# Minibinder design against a bacterial DUF3883 domain

The target is a DUF3883 domain-containing protein from bacteria, and the sequence used here may represent just one of its domains.

Target sequence: MGELGEELVLNYEKWRLDQAGKSSLAERVEWISKVQGDGAGFDILSRNANGTDRYIEVKTTKLGELTPIYITRNELSFSQAKAEQYHVYRVFQFATKPKLFTKCGSLDRIGRLEAVEWVGRW

The starting design is a minibinder of 92 residues: RLITLLDVEEGDDLRVTVRIKGKTYSFVLGPPETDEEERAYAKAWAAIREAVKDVAEAEKRRGKYSYGLAFLAQLFGDDDEELKEEVLEALR

The two are predicted to dock like this:
């Protein structure tokens, strides 16, 4: 399900850029999580129309728009480092009537975070 | 083109404006706030369903992959699975 939601966003980003007259930028959109794995802290490397990088984290659910997202420390850290270029694309109702909204900013700014898991070390 | 993306307003609403067979439709891909927005979505989507097969065949004749058709096909839900598969096959 997560991979299918990422593919939806990939095609949307390419369409958005192509329709803006930025076909070369559309061709450069990369599916980072698929080709590099999860270590980058985001899923899709896209571009703003002016050519600057857009870092996209895709969060997919079969449930409604208010369903919480779960984030990792790596994702939070990356979002804070790149806050002006970091986006969450929320894909929801994915099986029945797929819908999408976006938020731009670091994860702690665009939403409210609660700690739910701890790593204990000695 | 039979379906053309004209504009996207990003954010909580994610508004999309398309032209389908000469008519313009604006609808919200995000959560609808009003019954009017839900009706606009349904109207635009009905027009997409009617046009999408012809658009897919036309795009296949052009020999260029259409990101827009691929995206729209992925927005089909369970009730449209057969049409979705026909469109995606045409994009192959």
């Amino acid at each position: 399900m997560g991979e299918l939601g990422e593919e939806l966003v990939l095609n949307y980003e390419k369409w958005r850029l192509d329709q803006a007259g930025k076909s070369s930028l559309a061709e450069r959109v990369e599916w980072i999580s698929k080709v590099q794995g999860d270590g980058a802290g985001f899923d899709i490397l896209s571009r703003n129309a002016n050519g600057t990088d857009r870092y996209i984290e895709v969060k997919t659910t079969k449930l409604g728009e208010l369903t919480p997202i779960y984030i990792t420390r790596n994702e939070l850290s990356f979002s804070q480092a790149k806050a002006e270029q970091y986006h969450v694309y929320r894909v929801f109702q994915f099986a029945t009537k797929p819908k999408l909204f976006t938020k731009c900013g670091s994860l702690d700014r665009i939403g409210r975070l609660e700690a739910v898991e701890w790593v204990g070390r000695w | 083109r039979l379906i053309t993306l004209l504009d996207v307003e990003e954010g909580d609403d994610l508004r999309v404006t398309v032209r389908i067979k000469g008519k313009t439709y604006s609808f919200v891909l995000g959560p609808p706030e009003t019954d009017e927005e839900e009706r606009a979505y349904a109207k635009a989507w009905a027009a997409i369903r009617e046009a999408v097969k012809d658009v897919a065949e036309a795009e296949k004749r052009r020999g260029k992959y259409s990101y827009g058709l691929a995206f729209l096909a992925q927005l089909f839900g369970d009730d449209d699975e057969e049409l979705k598969e026909e469109v995606l096959e045409a994009l192959r």

The site has a helical side, including target L8, N11, Y12, W15, R16 and Q19, and a side formed by a loop and strand running from T96 to K103. Every structure and every effect on binding described here comes from computation, with no experiment behind it. Each variant is made from and compared with the reference, meaning the best design up to that point.

## The binder's second helix

Y67E, in the binder's second helix, is predicted to be severely damaging. The tyrosine rests against target K14 and W15, and with glutamate the complex cannot be modelled reliably. A charge that could suit the lysine is apparently no substitute for a ring beside the tryptophan.

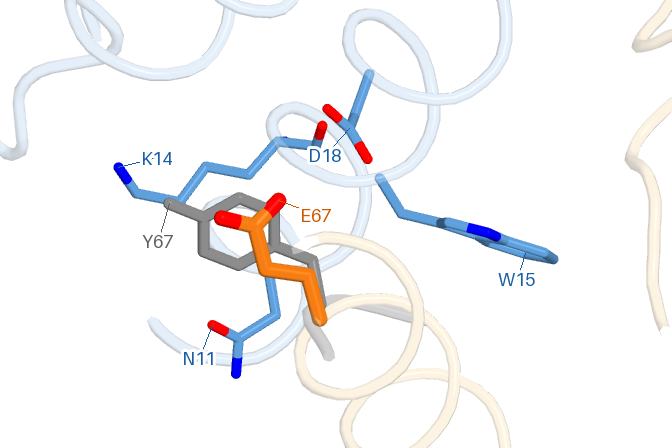
The Y67E swap near target N11, K14, W15 and D18, with the old side chain in gray, the new one in orange and target residues in blue. Each close-up shows one of several predicted models, with close polar atoms joined by dashes; the text goes by what most predictions agree on, which may be fewer bonds.

L75A, further along the helix, ranks far worse. Leucine sits against target P98, whereas alanine only grazes L8, T96 and P98. Binder E38 gains a salt bridge to target K99 and binder Y41 a hydrogen bond to the P98 backbone, but these seem not to repay the lost hydrophobic bulk.

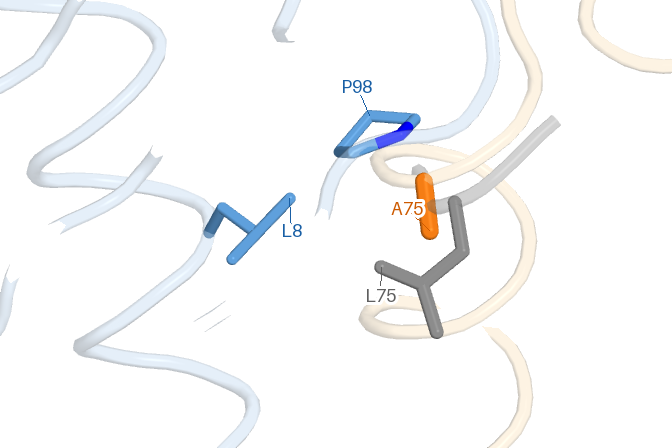
The L75A swap beside target L8 and P98.

Q74Y gives a much poorer predicted binder. Glutamine lies along target E7 and L8 and hydrogen-bonds to N11. Tyrosine touches all three but bonds to E7 instead. Elsewhere, binder W45 reaches target K97, and binder D78 loses its backbone hydrogen bond to A95. The ring may be too bulky for this spot.

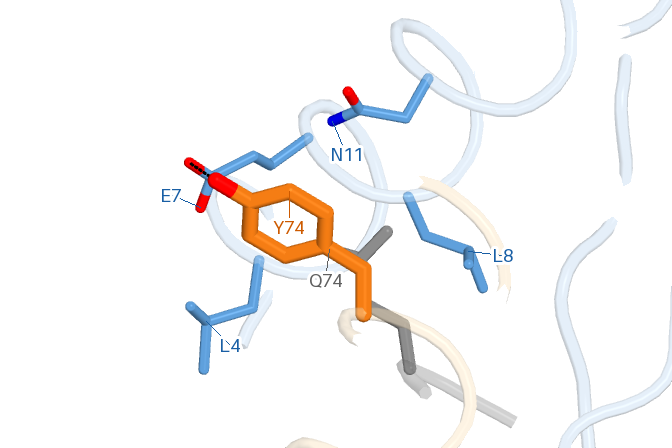
The Q74Y swap among target L4, E7, L8 and N11.

Q74F is inferior by the score, though less sharply. Phenylalanine keeps the contacts with target E7 and L8 but cannot hydrogen-bond to N11. Binder Y65 takes over that role, which may soften the loss, and binder Y41 bonds to the target P98 backbone. Both aromatic swaps give up the glutamine's bond to N11, suggesting that its amide is useful.

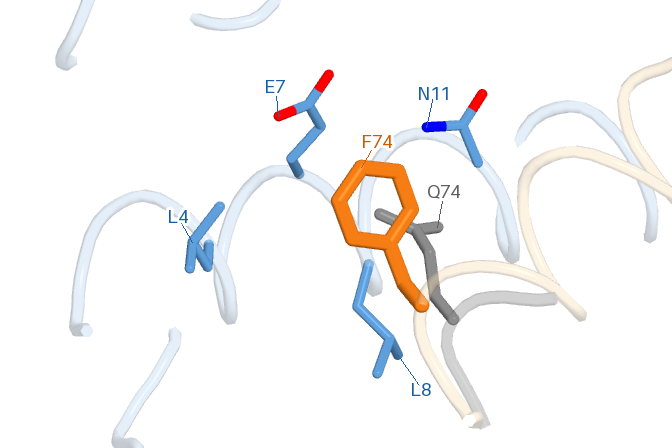
The Q74F swap among target L4, E7, L8 and N11.

## Around target K97 and W15

W45Y, in the binder's first helix, is predicted to be advantageous. The tryptophan has no consistent partner on the target, while tyrosine settles against K97, although binder Q74 loses touch with target E7. The smaller ring may fit better along the lysine's hydrocarbon stem. This variant becomes the reference.

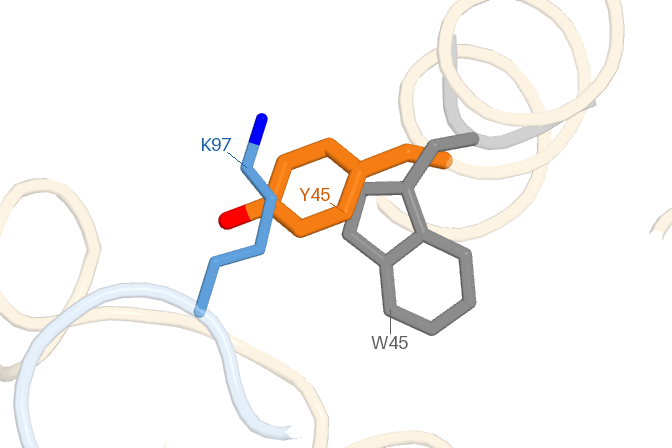
The W45Y swap next to target K97.

L5I, in the binder's first strand, ranks far worse. Leucine contacts target W15 and Q19, and its backbone hydrogen-bonds to Q19. The isoleucine variant has no dependable modelled complex. The two side chains are equal in size, so the likely problem is isoleucine's branch close to the backbone.

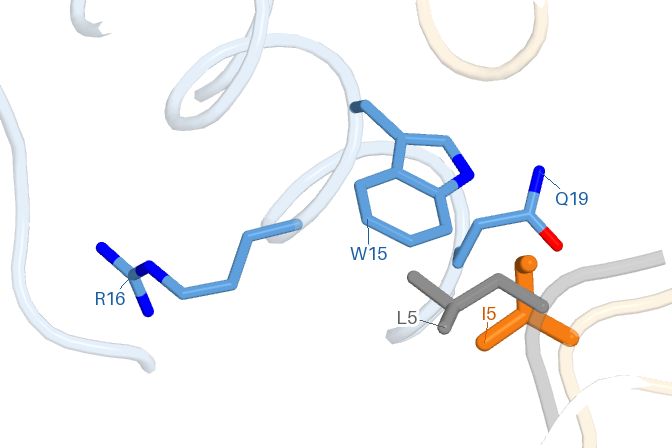
The L5I swap near target W15, R16 and Q19.

G68N, in the binder's second helix, is far inferior by the score. Glycine only brushes target W15, and with asparagine the binder's placement becomes uncertain. The absence of a side chain probably leaves room for the tryptophan.

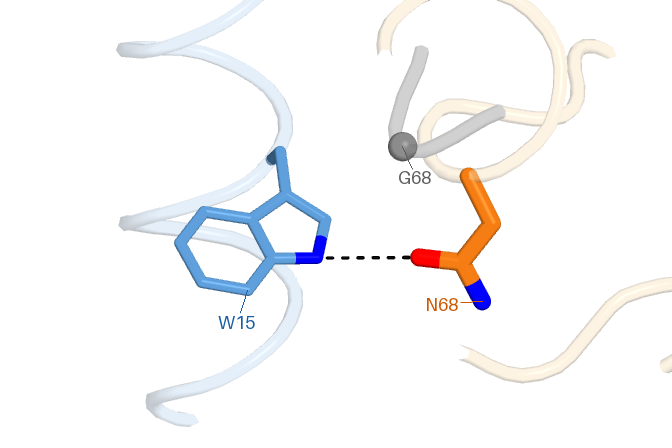
The G68N swap beside target W15.

## The binder's loops and neighboring positions

P32D in a binder loop and Y41N in the first helix together give a poorer predicted binder. Proline skims target K99, whereas aspartate puts a negative charge near target E65. Tyrosine leans on target K97, while asparagine scarcely reaches K97 or K99. Backbone bonds also shift, with binder G30 trading target L100 for K99. Either charge repulsion or the missing ring could be responsible.

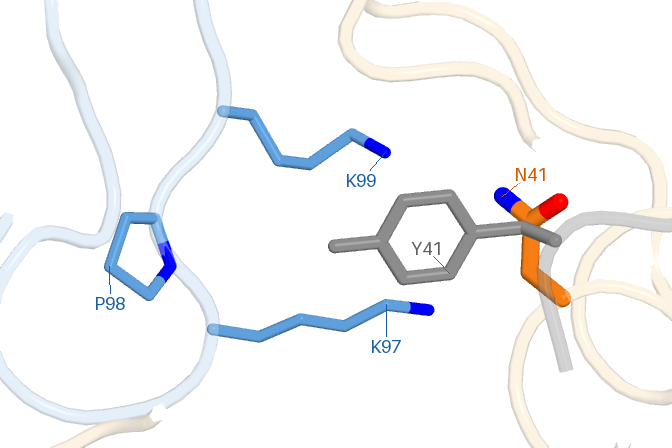
The Y41N swap near target K97, P98 and K99.

L29N, in a binder loop, is predicted to be strongly damaging. Leucine nestles against target Y12 and L100. Asparagine keeps the backbone bond to L100, but its side chain contacts K99 instead. Binder G30 loses its own bond to L100, and binder L14 parts from target T102. A polar amide seems ill suited to this hydrophobic patch.

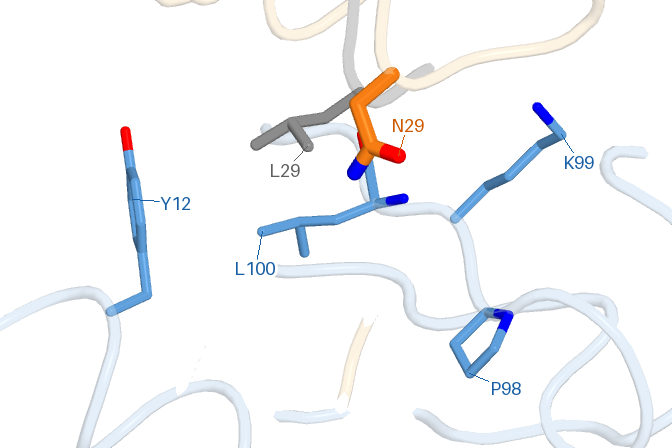
The L29N swap among target Y12, P98, K99 and L100.

The pair G11F and Y67F ranks far worse. In the reference, the backbone of binder loop residue G11 hydrogen-bonds to target T102, and binder Y67 lies against target K14 and W15. The variant yields no trustworthy complex. The loop may need glycine's flexibility, or the tyrosine its hydroxyl, but the paired swaps leave that unresolved.

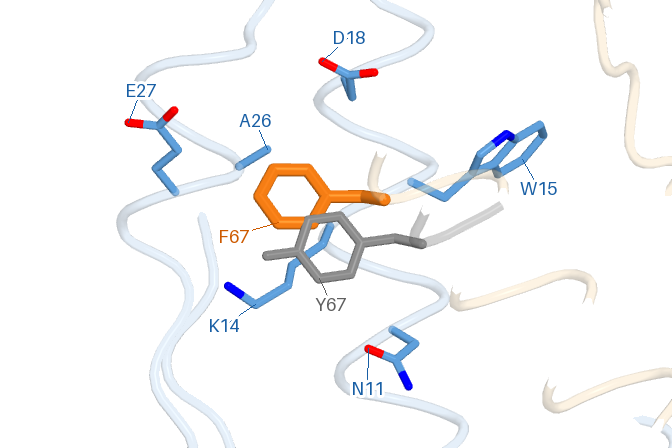
The Y67F swap near target N11, K14, W15, D18, A26 and E27.

L5V, back in the binder's first strand, produces a much poorer predicted binder. Leucine's contacts with target W15 and Q19 disappear, including the backbone bond, and valine finds no stable replacement. Valine and isoleucine both branch next to the backbone, which suggests that this position depends on leucine's shape and reach.

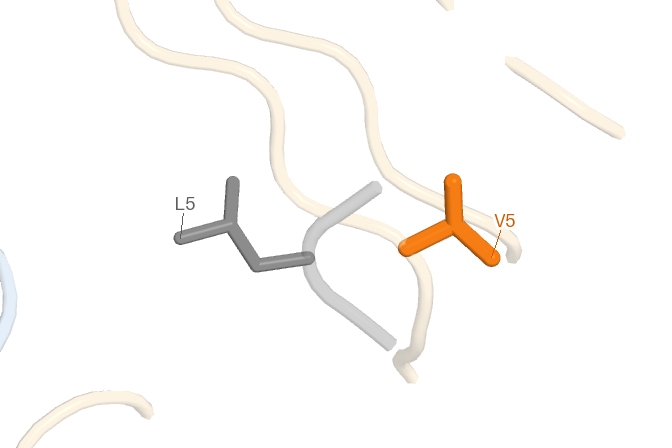
The L5V swap, with the old binder laid onto the new pose and no target residue close enough to draw.

E10Q, in a binder loop, is inferior by the score. Glutamate forms salt bridges with target R16 and R54, while glutamine merely rests against R16. Since the shapes are so similar, the lost negative charge is the probable cause.

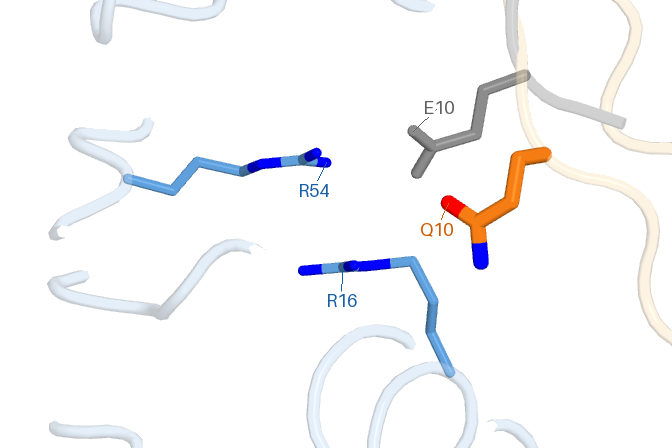
The E10Q swap facing target R16 and R54.

L14F, a few residues along, is far superior by the score. Leucine contacts target Y12, L100 and T102, and phenylalanine keeps these and adds F101. Binder V8 and E10 also engage target Y12, and binder G11 gains a bond to the T102 backbone, although binder V18 leaves target W15. The larger ring plausibly fills the space between the target's helix and strand, seating the loop more firmly. This variant is the new reference.

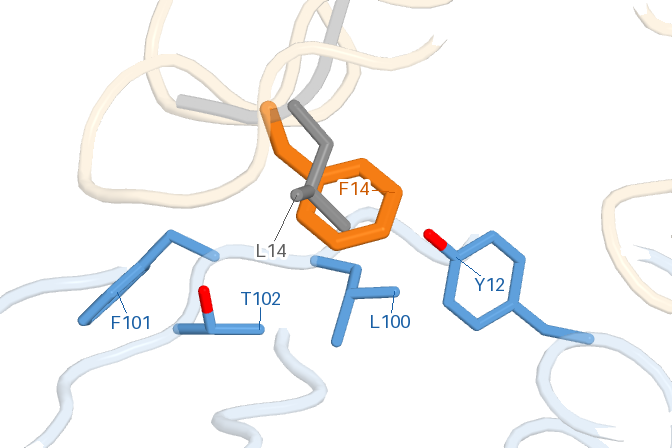
The L14F swap among target Y12, L100, F101 and T102.

## The helical face of the binder

F71R in the second helix, combined with D78E in the following loop, is predicted to be severely damaging. Binder F71 sits among target L8, N11, Y12 and W15, while the backbone of binder D78 bonds to A95 and T96. No credible arrangement emerges for the variant. Placing a charge in a largely hydrophobic patch is a likely cost, though the two swaps cannot be separated.

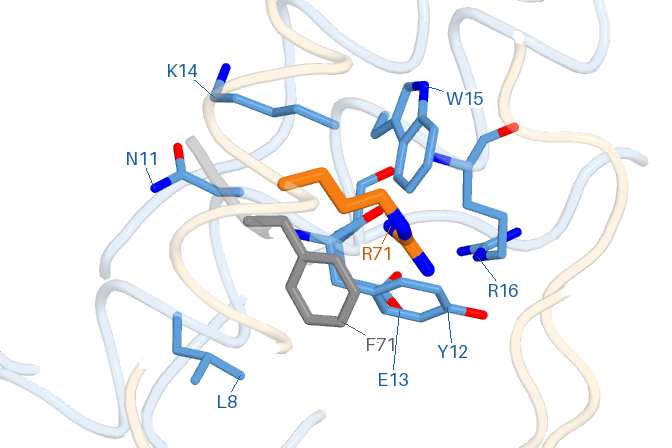
The F71R swap near target L8 and N11 through R16, with the variant laid onto the earlier design's pose.

F71M alone ranks far worse. The ring's contacts with target L8, N11, Y12 and W15 again give way to an unreliable model. Methionine is hydrophobic but flexible, so the patch appears to need a flat, rigid aromatic surface.

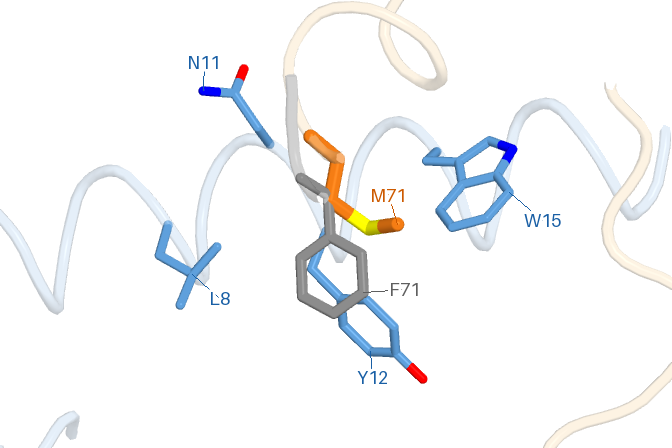
The F71M swap among target L8, N11, Y12 and W15.

Y41L, in the binder's first helix, makes a poorer predicted binder. In this reference the tyrosine only lightly touches target K97, P98 and K99, and leucine just grazes K99. Binder V28 also loses a backbone hydrogen bond to K99. The ring may help hold this region in place, but such faint contacts explain little.

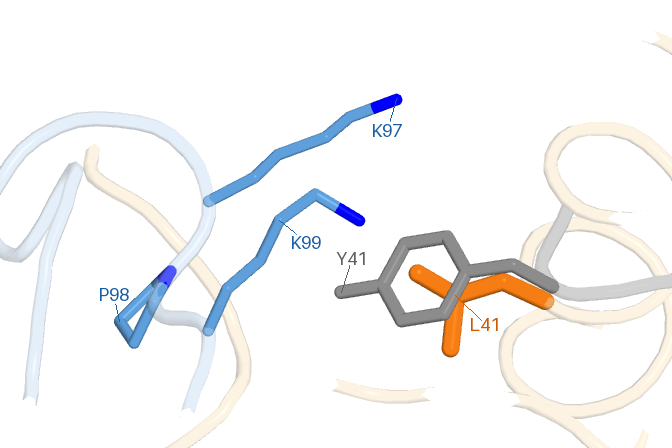
The Y41L swap near target K97, P98 and K99.

A42D in the first helix, together with the loop swap D78L, ranks better. Alanine has no lasting target partner, whereas aspartate forms a salt bridge with K97. Leucine at 78 gives up the backbone bonds to A95 and T96 and stays clear of the target. Among other shifts, binder Y41 meets target K99 and binder F71 leaves N11. The salt bridge is a plausible source of the gain, but neither swap is tested alone. Both are carried forward.

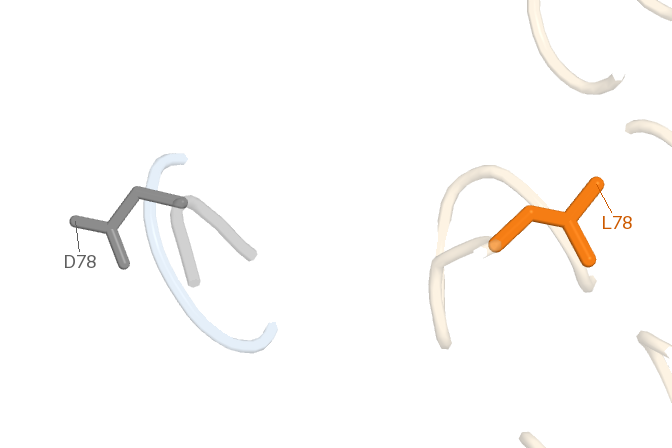
The D78L swap, with the old binder laid onto the new pose and no target residue close enough to draw.

## What the target asks of a binder

The best design carries L14F, A42D, W45Y and D78L. It ranks far better than the start, and its interface is predicted with confidence.

Final sequence: RLITLLDVEEGDDFRVTVRIKGKTYSFVLGPPETDEEERAYDKAYAAIREAVKDVAEAEKRRGKYSYGLAFLAQLFGLDDEELKEEVLEALR

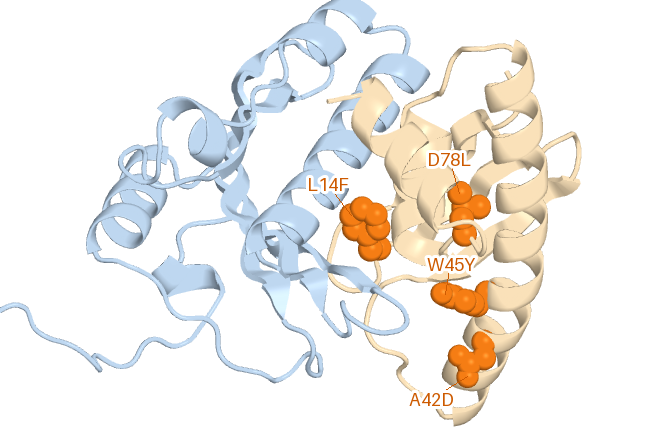
The final complex, with the target in pale blue, the binder in pale orange and side chains that differ from the start as orange spheres.

On the target's helical side, the predictions favor close hydrophobic fit. Binder F71 supplies a ring against target L8, Y12 and W15, while binder L5 and Y67 flank W15 and G68 appears to leave it room. Binder L75 covers target L8 and P98, and binder Q74 offers an amide to N11.

Toward the target's strand, they favor phenylalanine at binder 14 and leucine at 29, both against target L100, alongside backbone hydrogen bonds to L100 and T102. Basic target residues appear best matched by binder E10 at R16 and R54, and by tyrosines at binder 41 and 45 near K99 and K97. Aspartate at 42 may also help by pairing with K97.

The predictions argue against isoleucine or valine at binder 5, added bulk at 68, aromatic rings at 74, a small side chain at 75 and a polar one at 29. They also disfavor removing the charge at 10 or the rings at 41, 67 and 71.